# A minibinder at the strand and helix of a Roseibacillus SCP domain

A tryptophan stands at the heart of this site on an SCP domain-containing protein from Roseibacillus, where a helix lies beside an exposed strand edge. A 64-residue minibinder was modelled across both. Every structure and binding effect described here was computed, and none was measured in a laboratory.

Target sequence: MLSLAFLLTSCGTKTVPVARLGASEQSLLTAINQYRKELGKSALEPSADLTDLAHKDALRRVTTGGGYVDHRQETGYERMLTLAGKVQGGEDYGSRLLEHWKKNPVQRAWLEGNYAGVGVGTAAATSGAETGVVLLGGFSGGI

Starting binder: SLLFDLSKHISKDSTILDDDGDPISVKLEKDEETDDYSVNAVDSYGNEATLFMTEKDAKELGFV

The two are predicted to dock like this:
């Protein structure tokens, strides 16, 4: 069991992972953190746990849909913002998706909140459109 | 902040406008088992935001 023994944690025992982001997910994370900087907030490091949940949420939205999902129970956060949307994949994916969210005063206002963790996930449909999900976790009283 | 201003117009179910004048459907729900709250906003293009929070946060934000 060498450094590759991290592979033995694939069954959900991962502890502190290196974020494994694809191009669209990295674009989305970058856009979110750039916007946080504009709001005077520090950049957030992506959490593997939140990113895994965001991937599953994005895939669910593409394949089966369904109602809301409260991701707090699996992470220990007391507050959770889920942002979801869809734009064509490709160049500037994160910026293009974030611009849609910024037009919505509710989504814009909630992005101004205080959060301690971020996860990002995307899932592509056959059309090339990509569903993107951002999870922002925080604690009560940190408004 | 903008969130506090928006809470004045959100009750159970409400409609607000985005920057382009298109409708956003907003729903406030209480989880009766935990006393936690959620606010779900869906715009005309299918973008969705959901904020899950404690009752304390909901009171501080003016939702309740």

The tryptophan, W110, lay against binder residues L3, V39, A49 and L51. Each step mutated the best binder so far, called the reference, which at first was the starting design. Mutated residues always belong to the binder, and the partners they touch belong to the target.

## The paired strand

The first step was L3->E/T50->D/T54->S. L3 had rested on the target's A109 and W110, T50 had paired its backbone with T82, and T54 had hydrogen-bonded to S140. The variant was predicted to be on par with the reference. D50 kept the pairing, touched Y68 and formed a salt bridge with R61, while E3 and S54 lost their predecessors' contacts. Gains and losses may have cancelled.

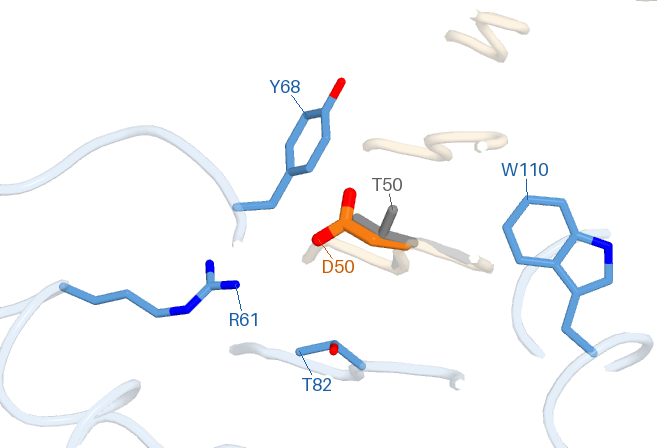
T50->D with target R61, Y68, T82 and W110, showing the old side chain in gray, the new in orange and target residues in blue. Here and below, any dashes link polar atoms that lie close in one sampled model; the text follows the consensus of the predictions, so the two can differ.

Next came D43->E/F52->G/L61->W. D43 had grazed the target's N104 and L61 had touched I143, while F52 had nestled among Y68, V69, D70, R72 and M80. Predicted affinity went down. E43 hydrogen-bonded to N104 and W61 met R79, but G52 retained only the backbone bond to M80. Losing the aromatic ring was the likeliest cause, though it was not tested alone.

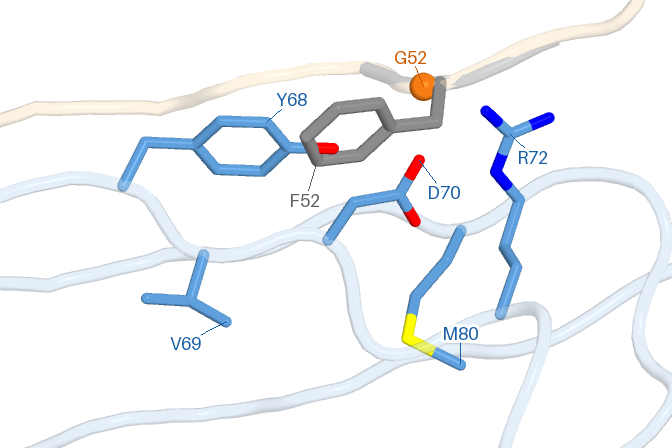
F52->G with target Y68, V69, D70, R72 and M80.

E48->K replaced a glutamate that had formed a salt bridge with the target's R61 and a backbone bond with A84. Modelled binding was worse than that of the reference. K48 kept the backbone bond and touched Y68, but brought its positive charge close to R61. Attraction had probably become repulsion.

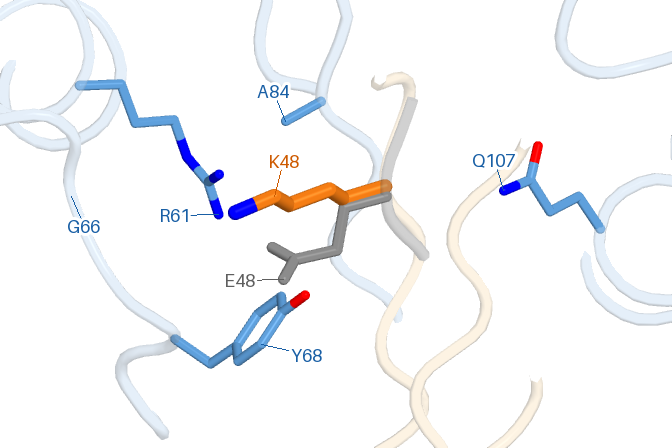
E48->K with target R61, Y68 and A84.

In L6->F/D20->S/A49->P, L6 had touched the target's P105 and V106, D20 had paired with K103, and A49 had lain against Q107 and W110. This combination was predicted to worsen binding greatly. F6 and P49 both reached V106 and W110, but S20 lost the salt bridge. Proline lacks an amide hydrogen and restricts the backbone, so it may have strained the pairing strand, although the other mutations could share the blame.

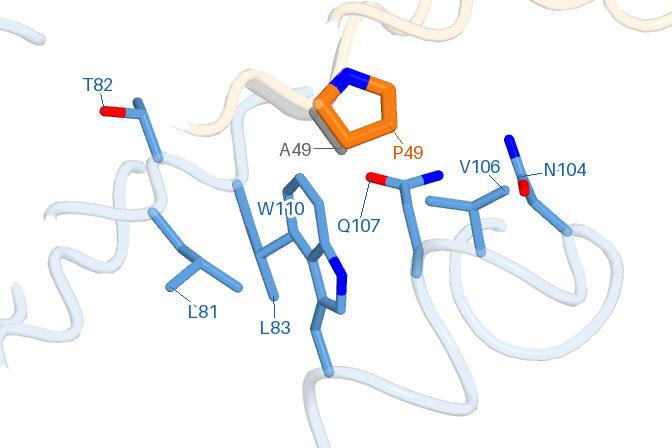
A49->P with target L81, T82, V106, Q107 and W110.

## The helical face and its surroundings

L2->F enlarged a residue that had leaned on the target's R108 and A109. Computed engagement of the target persisted essentially unchanged. F2 covered P105, V106 and A109, while binder L6 lost P105 and I16 lost V106. The ring apparently took over surface its neighbours had already covered.

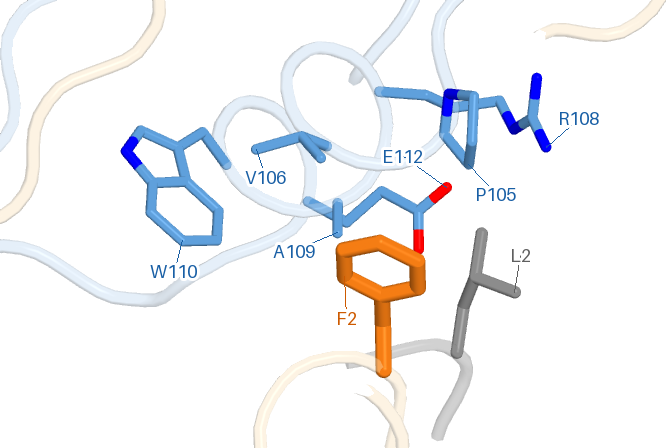
L2->F with target P105, V106, R108 and A109.

Before E29->R/V42->F/T50->D, E29 had only brushed the target's Y68, V42 had made no lasting contact, and T50 had paired with T82. The predicted affinity class was unaltered. R29 hydrogen-bonded to Y68 and D50 also touched it, this time without bridging to R61, while F42 found no partner. The added contacts seemed to be worth little.

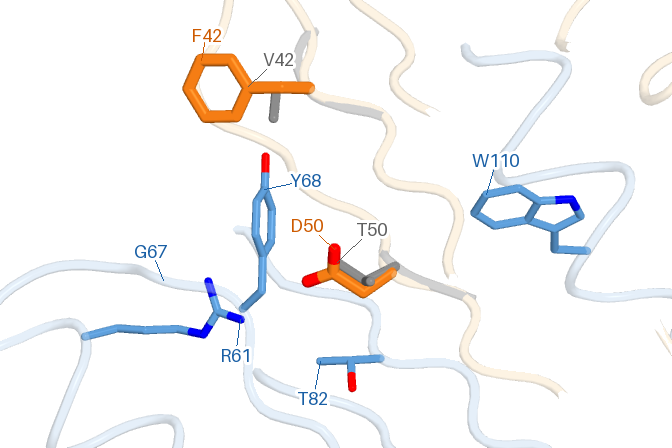
T50->D and V42->F with target R61, Y68 and T82.

F4->M/I16->F/I24->V exchanged hydrophobic residues. F4 had lain clear of the target, I16 had touched V106, and I24 had touched N104 and P105. The variant was expected to bind about as well as the reference. M4 stayed clear, F16 kept V106, and V24 kept only N104, suggesting that this rim tolerated changes in size.

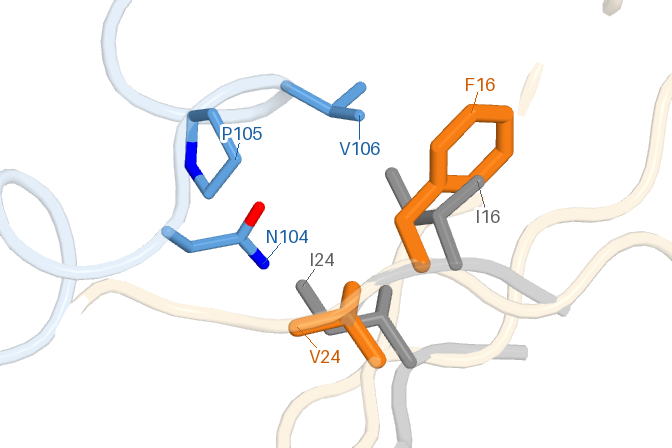
I24->V and I16->F with target N104, P105 and V106.

L3->Y/L6->F/D36->V altered both leucines on the target's helix, L3 at A109 and W110 and L6 at P105 and V106, along with the aspartate paired with R72. Predicted affinity fell. Y3 scarcely reached A109, F6 shifted to V106 and W110, and V36 lost the salt bridge. Both variants carrying F6 had fared poorly, but each had also lost a charge pair, so crowding by the ring remained only one possible cause.

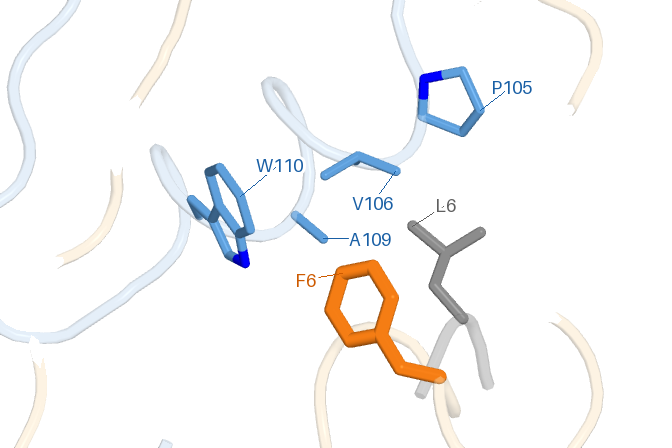
L6->F with target P105, V106, A109 and W110.

## Around Y68 and W110

In L2->F/N40->H/L51->M, L2 had touched the target's R108 and A109, N40 had lacked a regular partner, and L51 had lain against R79, L81 and W110. Modelled binding was better than that of the reference, and all three mutations were carried forward. F2 again covered P105, V106 and A109, H40 met Y68, and M51 touched L81, W110 and Y115. Since L2->F alone had been neutral, the gain probably involved the histidine ring, the longer and more flexible methionine, or the combination.

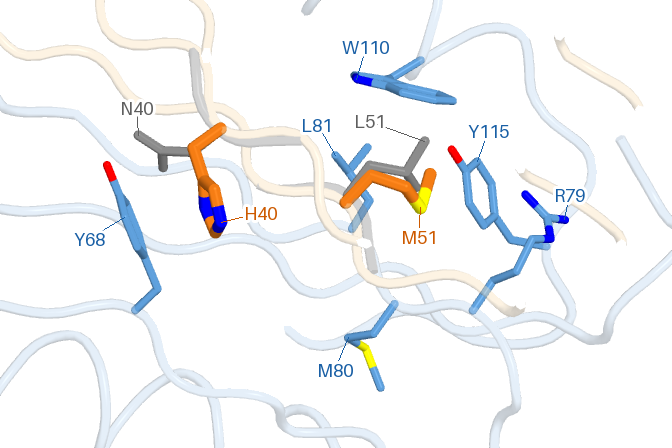
L51->M and N40->H with target Y68, L81, W110 and Y115.

T50->D was then tried alone on the new reference, where T50 touched the target's Y68 and paired with T82. It was predicted to leave binding much as it was. D50 kept both contacts and added a salt bridge with R61 and a backbone hydrogen bond to W110, but binder M51 lost Y115. With E48 already serving R61, another carboxylate perhaps had little to offer.

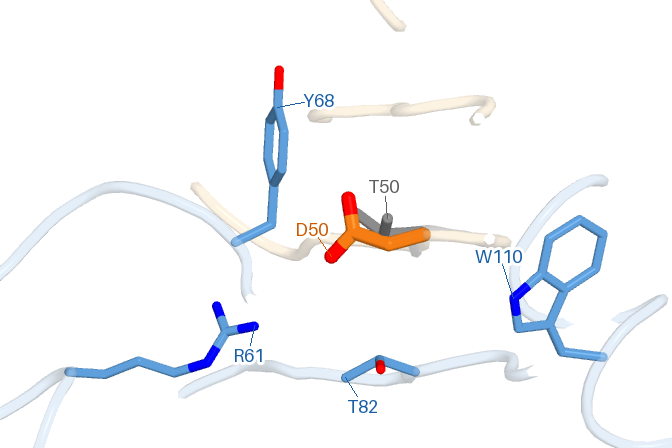
T50->D with target R61, Y68, T82 and W110.

## The loops and flanks

L17->P changed a loop residue that had only skimmed the target's P105. Engagement held about level in the model. P17 remained just as peripheral, and the loop presumably had room for its rigidity.

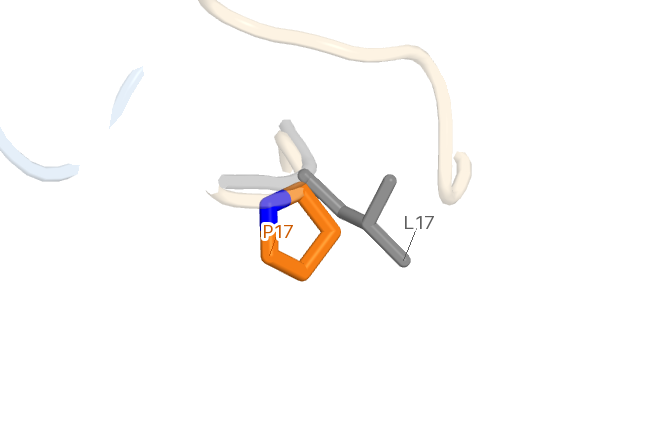
L17->P, with no target residue near enough to draw.

D18->Y/D19->Q/H40->G followed. D18 had hovered near the target's K103, N104 and P105, D19 had made a backbone bond to K103 and a salt bridge with R108, and H40 had touched Y68. The predicted affinity class was compromised. Y18 and G40 held no contact, Q19 touched only P105, and binder D20 lost its salt bridge with K103. The acidic loop had probably lost its hold on this basic patch, though removing the histidine may also have mattered.

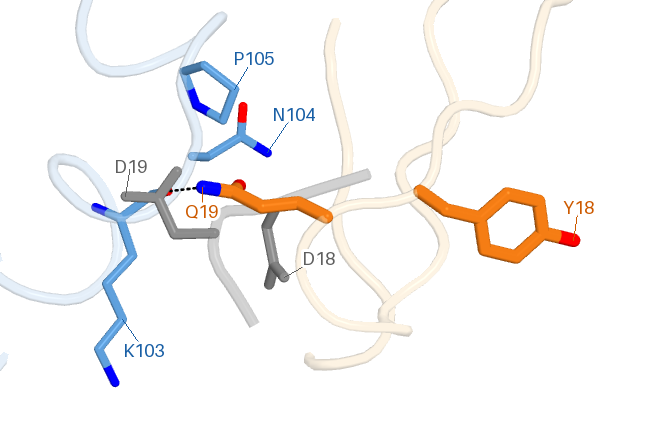
D19->Q and D18->Y with target K103, N104 and P105, the old binder laid onto the new pose.

Before F2->H/V42->E/D57->A, F2 had covered the target's P105, V106 and A109, and V42 had grazed Y68. D57 had formed a salt bridge with R79 and hydrogen bonds to S140 and the G141 backbone. The variant was predicted to be a poorer binder. H2 left the target, E42 only approached N104 and Q107, and A57 touched R79 and S140 without any polar bonds. Losing that network, the hydrophobic cover at position 2, or both could explain the decline.

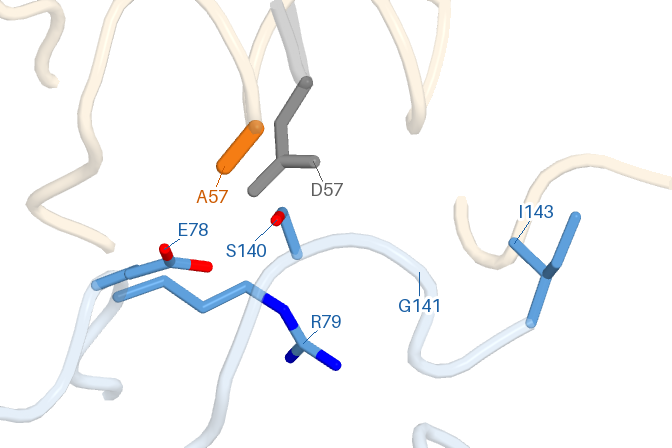
D57->A with target R79, S140 and G141.

T54->V substituted a residue that had hydrogen-bonded to the target's S140. Predicted affinity stayed about the same. V54, similar in shape but lacking the hydroxyl, made only glancing contact with R72, E78 and S140. As with serine earlier, the bond appeared dispensable.

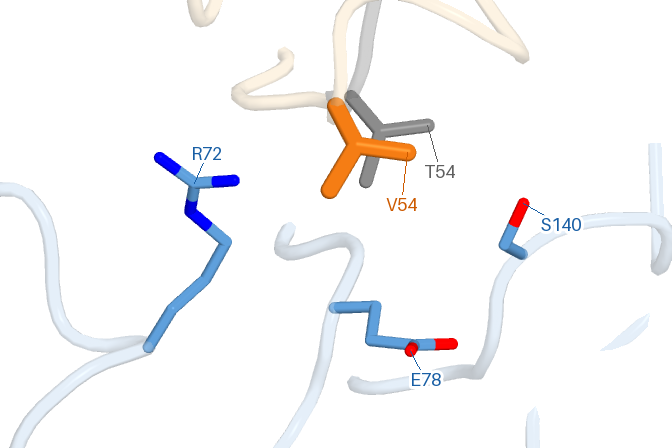
T54->V with target R72, E78 and S140.

## The binder's first helix

S7->A changed a residue with no persistent target contact. Computed binding was better than that of the reference, and the mutation was carried forward. A7 gained no partner, so the contacts did not explain the result. Alanine favors helices more than serine does and may have steadied this one.

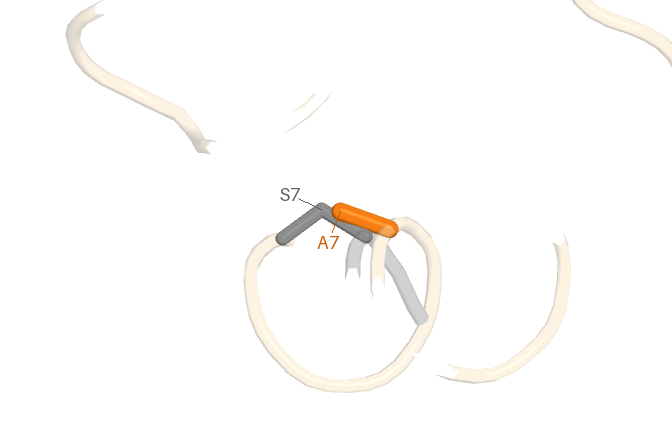
S7->A, with no target residue near enough to draw.

D5->K reversed the charge of another residue lying clear of the target. It was predicted to worsen binding. K5 made no contact either, leaving the cause uncertain. A positive charge may have been unwelcome near the helix's amino end, or at long range from the target's basic residues.

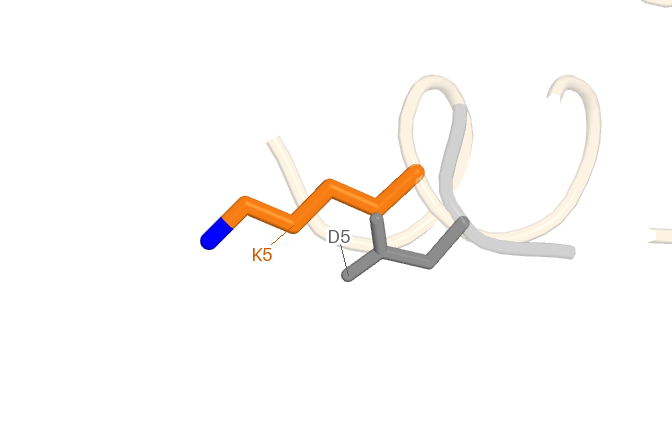
D5->K, with no target residue near enough to draw.

## What the site favored

The best design carried L2->F/S7->A/N40->H/L51->M. It was predicted to bind better than the starting design, with a confidently modelled interface.

Final binder: SFLFDLAKHISKDSTILDDDGDPISVKLEKDEETDDYSVHAVDSYGNEATMFMTEKDAKELGFV

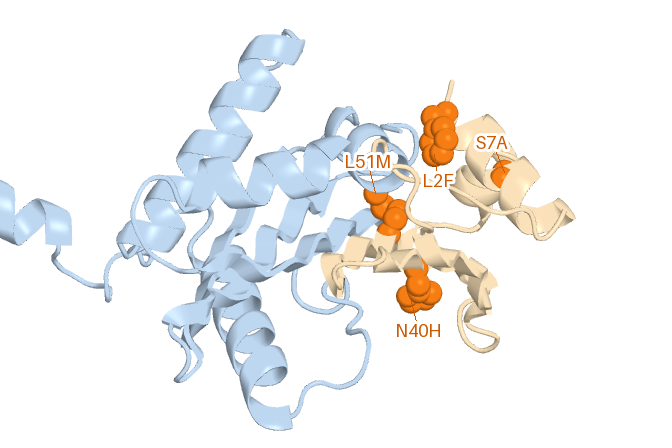
The final complex, with the target pale blue, the binder pale orange and the side chains that differ from the start as orange spheres.

The predictions favored a binder strand whose positions 48, 50 and 52 paired with the target's A84, T82 and M80. Along it they favored an acid at 48 facing R61, alanine at 49, and an aromatic ring at 52 beside V69, D70 and R72. Methionine at 51, against L81, W110 and Y115, succeeded together with histidine at 40, against Y68. Hydrophobic residues at binder positions 2, 3 and 6 covered the target's helix, and alanine at 7 helped without touching it.

Around this core, the predictions favored keeping binder aspartates 19, 20, 36 and 57 opposite the target's R108, K103, R72 and R79, respectively, although none was tested alone. Binder positions 17, 50 and 54 tolerated the substitutions tried. The clearest thing to avoid was lysine at 48 or 5, while proline at 49, glycine at 52 and phenylalanine at 6 were suspect on the evidence of combined mutations.